# Fitting a helical minibinder to a bacterial HEPN domain protein

The surface this binder covers, on a bacterial HEPN domain-containing protein, runs from a helical patch out along a loop. The helical end carries charged and polar side chains, while the stretch leading into the loop is mostly hydrophobic. The binder is a 70-residue miniprotein that meets this surface with two helices.

Target sequence: MAQSTLPVIEALRNTAQRLQTQAPYQWGHMGSCNCGHLAQTITRLTKGEIHARAMQRHGDWEQQLTDYCPTSGLPIDQTIDEMLALGFSRQDLTYLERLSDSRITSRLPLERRNALRHNQRDDVVLYLRTWAQILEDELVASIKLPELAQTSAPASASLVNA

Starting binder: HNYSKEQREKIAHLAEIVGQLTPVAARRTRELIANLGGDGELRERLIKSIKRLARIIYHAILLIIQLLNQ

Predicted starting complex, target first:
């Protein structure tokens, strides 16, 4: 699962928002499919620039992620580098193309889990928003206040008690 | 008025917690407002979550102040 950090969470939500505002969506176009829209958010490249980078090699996102090489010098691998550097894994991106990570789909209403279509804009939006929510919950759960050895807990100073 | 490396690191960590959670609390508050006329279960979950976040943020700020006054 991707890192539970604000930049990753924001990238997912910004991508979902772009898709909801009727940005061009085309499963099969490397810049305007599921990963393509996420790549646009992260890299600020246009859909055409991402597609052109992918066409210097071959295959869809799944194949490009399988063939990824960090030392290739290829522009598509540099695009993937930026996505990994933000906090995604190649496995996350492979799952995104098919909306298939069970850790995400298990959070959906039961009637939607078996009905997601990986090439449908609204299903991609639902998946991205659910993923962002999972990561946000993980971020909050990971936060622990450090204990000060010489400090008593100021329960009477608590802003929120009930 | 000089702070040790350990104190500076604790303050930086607490400030990071505040910086990470404040946007989350703000987003959940906006979600609550957007859902005032809707699902009561969702509203109660959002209220509980916002209360918890507010407490964590508040206590992190108090700890920063305590460290600054040592």

In the starting design, binder R27 and R28 form salt bridges at the charged end, around target E136 and D137. Binder I17, L21, L53 and I56 cover the hydrophobic middle, made of target V140, I143 and L145. Farther along the loop, binder H13 and L14 meet target P146, and binder L63 and L67 meet target L148.

Each mutant is made from the best design so far, the incumbent, and compared with it. All structures and outcomes here come from a structural model, so they are plausible predictions that no measurement has verified.

## 1. R28Y

R28, on the binder's first helix, forms salt bridges with target E136 and D137. This mutant puts a tyrosine in its place. Predicted affinity falls steeply, and the starting design remains the incumbent.

The model cannot place the mutant on the target with confidence, so there are no new contacts to interpret. A likely explanation is that the acidic pair needs a positive partner, which a bulky, neutral ring cannot supply.

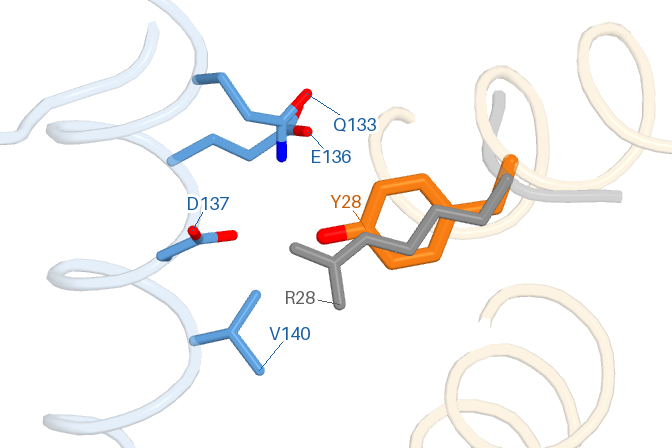
R28Y beside target Q133, E136, D137 and V140, with the old side chain in gray, the new one in orange and target residues in blue. The close-ups each come from a single predicted structure, whose polar contacts are dashed; only those that persist from model to model count as bonds in the text.

## 2. L14Y

Earlier on the same helix, binder L14 rests against target P146. With tyrosine here, predicted affinity rises, and the mutant becomes the incumbent.

Y14 reaches target L145 as well as P146, and the binder shifts its position. Binder H59 now hydrogen bonds to the backbone of target P146, and both H59 and binder L62 meet target L148. In exchange, binder H13 and L67 lose their contacts with the loop. The broad aromatic ring may suit this nonpolar stretch, though the benefit could also come from the way the second helix resettles.

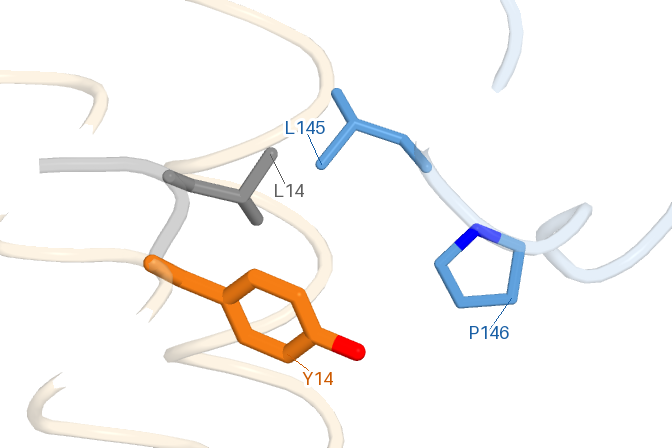
L14Y with target L145 and P146.

## 3. R45G

Binder R45, on the second helix, has no lasting contact with the target. Replacing it with glycine leaves predicted affinity about where it was, so the incumbent stays. The glycine makes no steady contact either. Glycine generally destabilizes helices, but no such cost shows in this comparison.

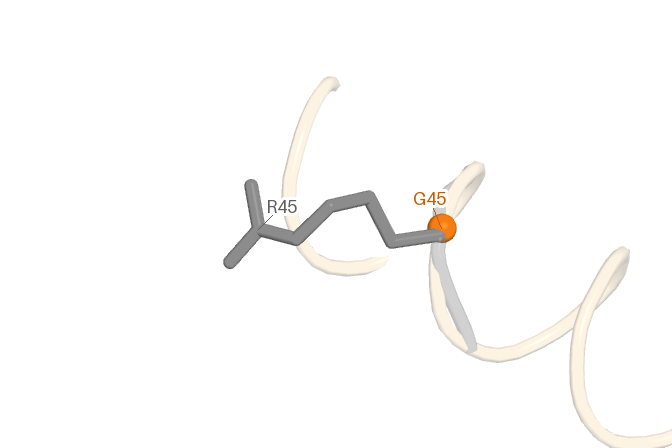
R45G, with the old binder laid onto the new pose and no target residue near enough to draw.

## 4. Q20M

In the incumbent, Q20 on the first helix lies against target L6 and L139. Methionine in its place makes no appreciable difference to predicted affinity and is not kept. M20 touches the same leucines, which suggests that the nonpolar part of glutamine already does much the same job.

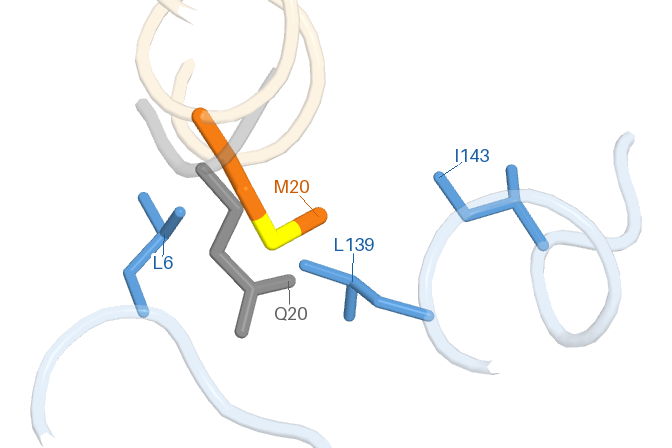
Q20M with target L6, L139 and I143.

## 5. R55A

This substitution shortens binder R55, a second-helix residue without a steady partner on the target, to alanine. Predicted affinity holds level, and the arginine stays.

A55 finds no partner either. Elsewhere, the hydrogen bond from binder R27 to target Q133, also seen in the starting design, reappears without any evident benefit.

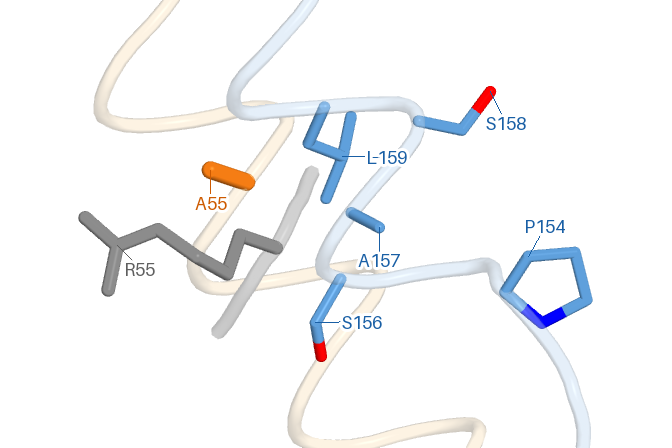
R55A with target P154, S156, A157, S158 and L159.

## 6. I56M

From the second helix, binder I56 only grazes target V140, I143 and L145. Changing it to methionine raises predicted affinity, and the incumbent now carries L14Y/I56M.

M56 settles against target V140 and I143, while binder A60 gains a contact with target L145. Isoleucine branches close to the backbone and has limited reach. The longer, more flexible methionine probably closes a gap over the hydrophobic middle of the site.

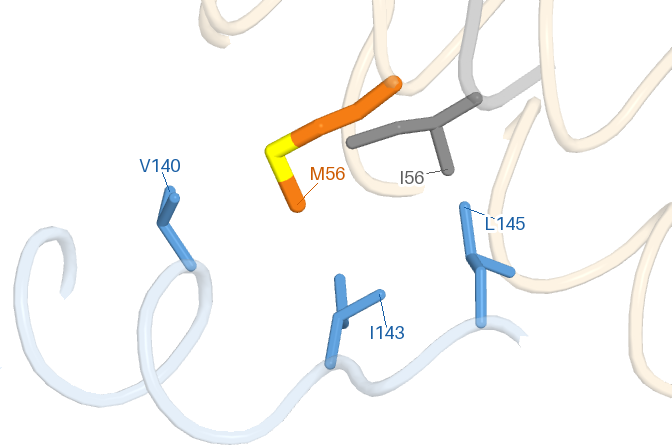
I56M with target V140, I143 and L145.

## 7. E16D

Binder E16 sits on the first helix and does not consistently touch the target. Aspartate keeps its charge on a shorter side chain. The result is essentially the same predicted affinity, so the substitution is dropped. D16 also stays out of the interface, and a contact registered between binder Q20 and target L6 brings no apparent gain.

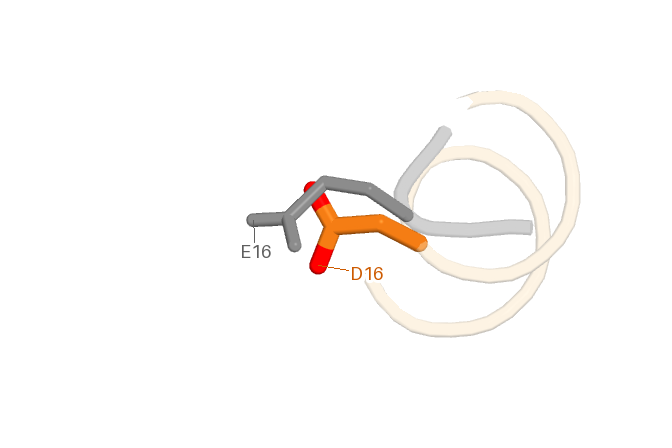
E16D, with no target residue close enough to show.

## 8. R27E

Binder R27, on the first helix, has mixed surroundings. It forms a salt bridge with target E136 and a hydrogen bond with target Q133, but also lies against target R13, another positive charge. Glutamate reverses the charge at this position. Predicted affinity falls, and the incumbent keeps its arginine.

E27 makes only glancing contact with target R13, and the links to Q133 and E136 are gone. Plausibly, a negative charge is unwelcome so near target E136, and the weak approach to R13 does not compensate.

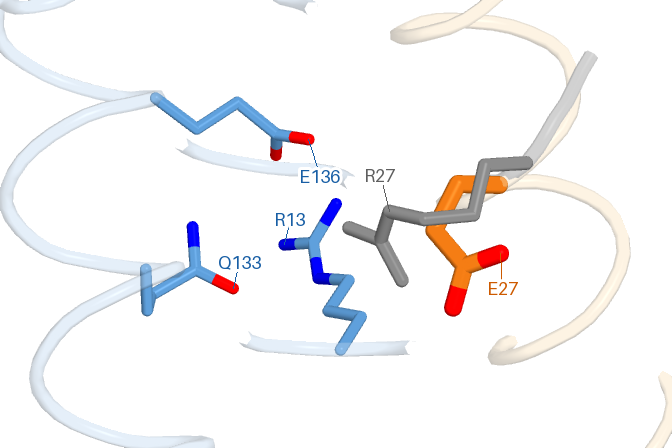
R27E with target R13, Q133 and E136.

## 9. V24M

One helical turn earlier, binder V24 sits against target E136. Substituting methionine lowers predicted affinity, so valine is retained.

M24 actually touches more of the target, adding L139 and V140 to E136, and binder Q20 meets target L6. These contacts do not explain the loss. One possibility is that the longer side chain crowds a spot where the helices already sit close together.

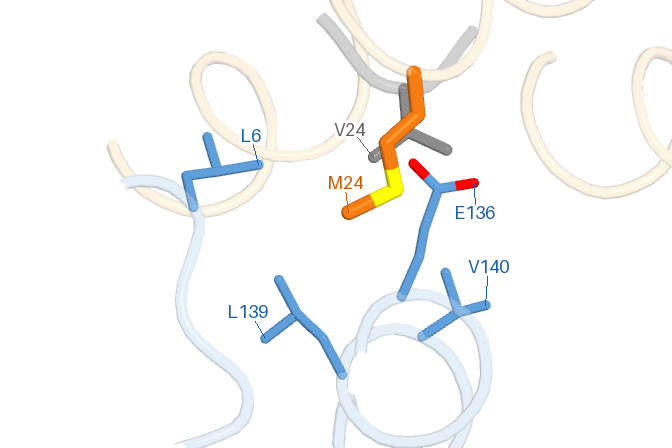
V24M with target L6, E136, L139 and V140.

## 10. Y58T

Y58, on the binder's second helix, has no stable contact with the target and here becomes threonine. Predicted affinity hardly moves, and the incumbent stands. The smaller residue does not engage the target either, so the aromatic ring seems to contribute little to the interface.

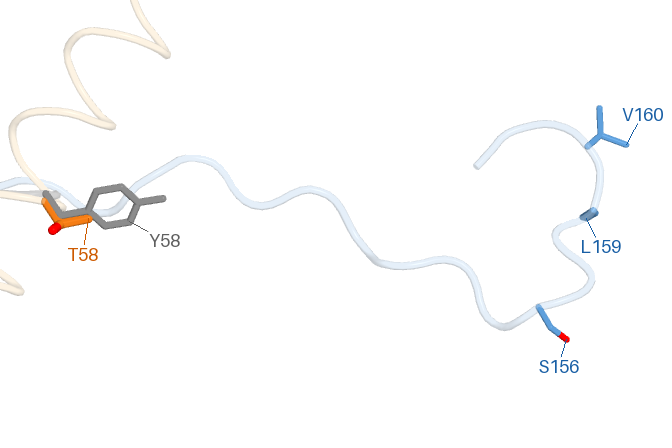
Y58T with target S156, L159 and V160.

## 11. R55K

In the current incumbent, binder R55 brushes L159 and N161 near the end of the target chain. Lysine preserves the positive charge. This mutant ties with the incumbent in predicted affinity and is set aside. K55 has no persistent contact, and together with the alanine result this suggests that the position matters little to the interface.

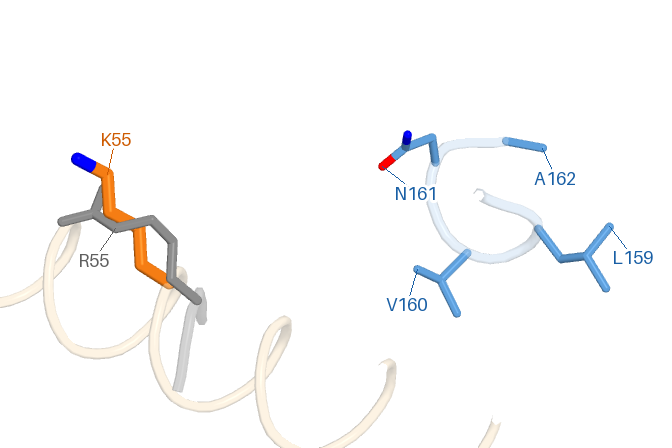
R55K with target L159, V160, N161 and A162.

## 12. P23A

Binder P23 lies within the first helix and touches target L6. When it becomes alanine, predicted affinity goes up, making L14Y/P23A/I56M the incumbent.

A23 keeps the contact with target L6, and others appear along the helix: binder I17 with target L145, binder Q20 with target L6, and binder V24 with target V140. Proline lacks the backbone hydrogen that a helix uses for its regular hydrogen bonds, whereas alanine is an excellent helix former. A more regular helix probably lets this whole face sit better on the target.

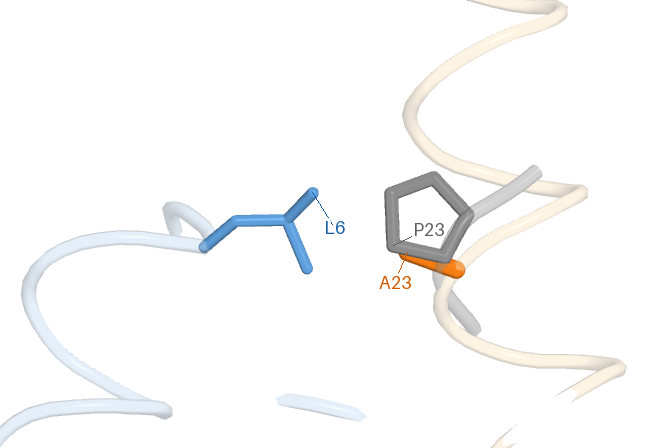
P23A with target L6.

## 13. L62V

On the second helix, binder L62 contacts target L148. Trimming it to valine neither raises nor lowers predicted affinity noticeably, and leucine stays. V62 still reaches target L148, although binder Q66 loses its packing against target A149. This edge of the interface appears to tolerate a smaller hydrophobic residue.

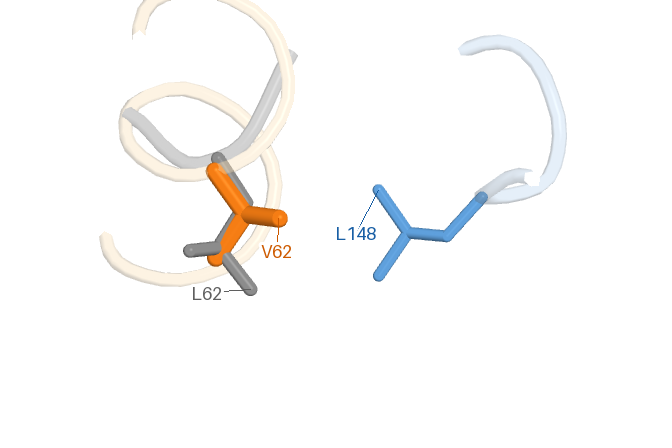
L62V with target L148.

## 14. Q20I

Binder Q20, now resting against target L6, is exchanged for isoleucine. Predicted affinity is effectively unchanged, as is the incumbent. I20 touches target L139 as well as L6. As with methionine, though, a hydrophobic residue facing these leucines offers no computed advantage over glutamine.

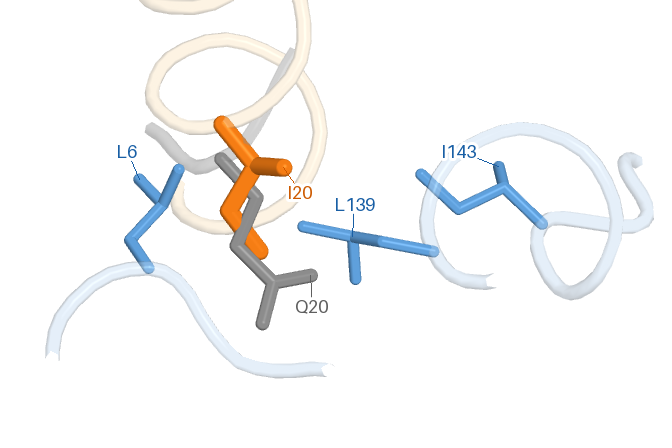
Q20I with target L6, L139 and I143.

## 15. L63Y

L63 on the binder's second helix lies across target L145, P146 and L148. A tyrosine here gives about the same predicted affinity and is not carried forward.

Y63 keeps target P146 and L148 but loses L145, which also slips away from binder I17. The ring seems to be accommodated, with its larger surface perhaps offsetting the lost contacts.

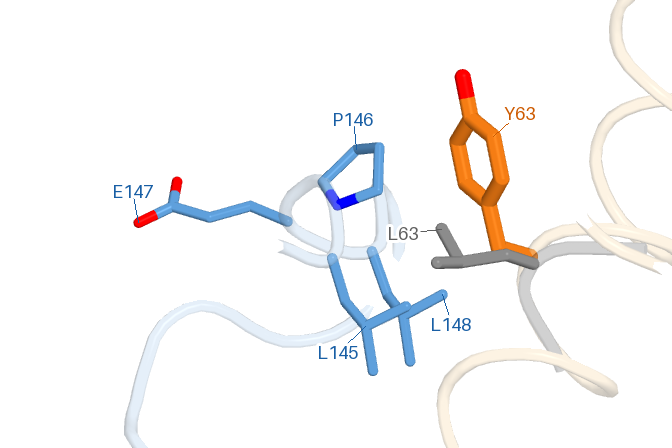
L63Y with target L145, P146, E147 and L148.

## 16. V18L

Leucine replaces binder V18, a first-helix residue that has no regular contact with the target. No real change in predicted affinity follows, so valine remains. L18 stays outside the interface too. Binder A60 loses its contact with target L145, apparently at little cost.

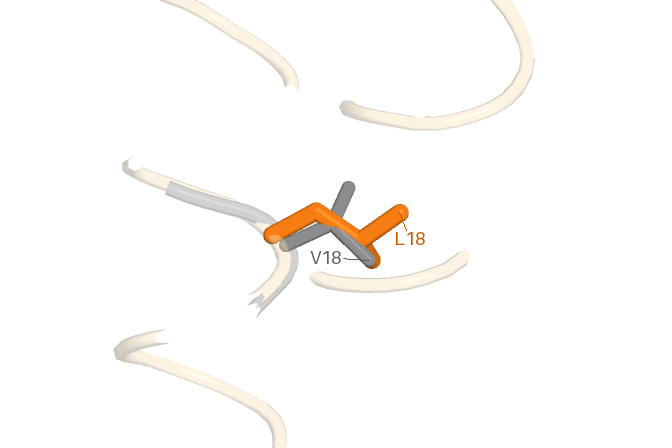
V18L, with the old binder superimposed on the new pose and no target residue within drawing range.

## 17. R27P

This mutant puts proline at binder position 27, where arginine lies against target R13 and E136, pairs with the charge of E136 and hydrogen bonds to target Q133. Predicted affinity drops sharply, and the incumbent holds.

P27 makes no sustained contact with the target. Besides removing the long side chain, proline probably distorts the first helix right beside binder R28, which may explain why the loss is so large.

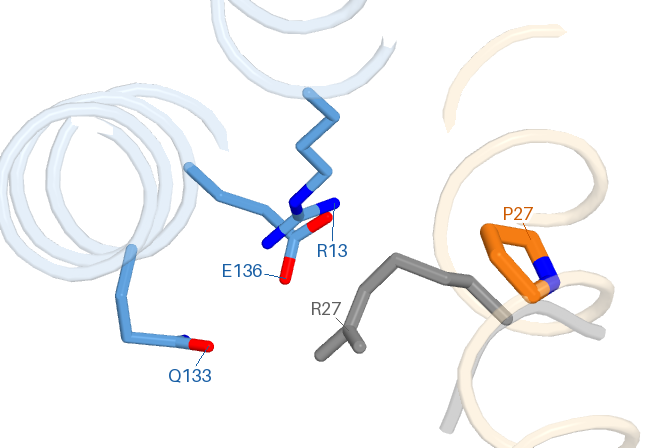
R27P with target R13, Q133 and E136.

## 18. I17V

Binder I17, on the first helix, touches target I143 and L145. Valine is the same kind of branched residue, one carbon smaller. The two come out about even in predicted affinity, and isoleucine is kept. V17 holds on to target I143 but no longer reaches L145, perhaps a cheap loss because other binder residues also cover that leucine.

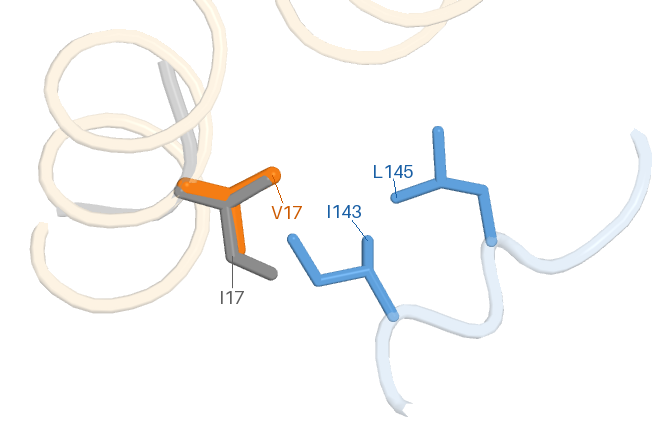
I17V with target I143 and L145.

## 19. R27Q

Here neutral glutamine replaces binder R27, whose partners are target R13, Q133 and E136. Predicted affinity stays about the same, and the incumbent is unchanged.

Q27 rests against target R13 with neither the salt bridge nor the hydrogen bond, so those interactions appear dispensable. Their loss may be balanced by relief from the repulsion between the two arginines. This suggests that glutamate and proline suffer largely from what they introduce: a negative charge in one case and a helix-breaking backbone in the other.

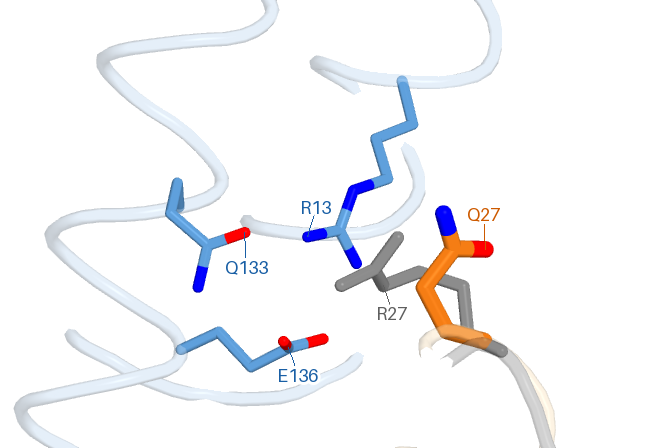
R27Q with target R13, Q133 and E136.

## What this target wants from a binder

The best design in the series is L14Y/P23A/I56M, with a confidently modelled interface and a predicted affinity far above that of the start.

Final binder: HNYSKEQREKIAHYAEIVGQLTAVAARRTRELIANLGGDGELRERLIKSIKRLARMIYHAILLIIQLLNQ

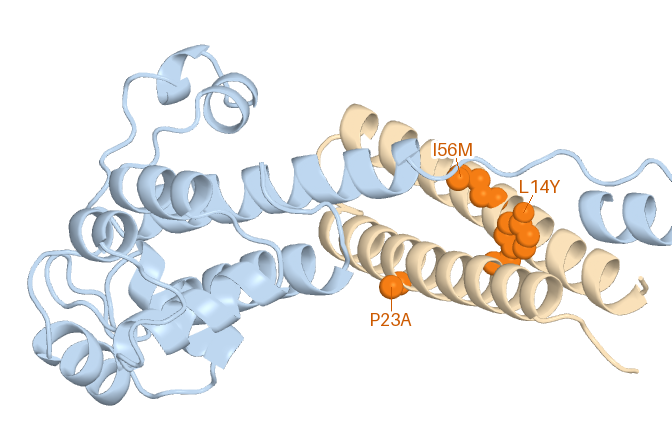
The whole final complex, with the target in pale blue, the binder in pale orange and the side chains that differ from the start as orange spheres.

Along the hydrophobic stretch, the predictions favor side chains with enough reach to sit firmly on the target: methionine at binder position 56 against target V140 and I143, and tyrosine at binder position 14 against target L145 and P146. Binder I17, L21, L53, L62 and L63 complete this nonpolar face, and binder H59 and Q66 hydrogen bond to the loop's backbone. The alternatives tried at binder positions 17, 20, 62 and 63 are tolerated without gain, as are those at positions with little or no target contact.

At the charged end, the predictions favor arginine at binder position 28, facing target E136 and D137, although only tyrosine is compared with it. Binder position 27 accepts arginine or neutral glutamine. Nearby on the binder, compact residues do well, with alanine preferred at 23 and valine at 24. The binder features that the predictions argue against are proline in this part of the first helix, a negative charge at 27, a long side chain like methionine at 24, and trading the charge at 28 for an aromatic ring.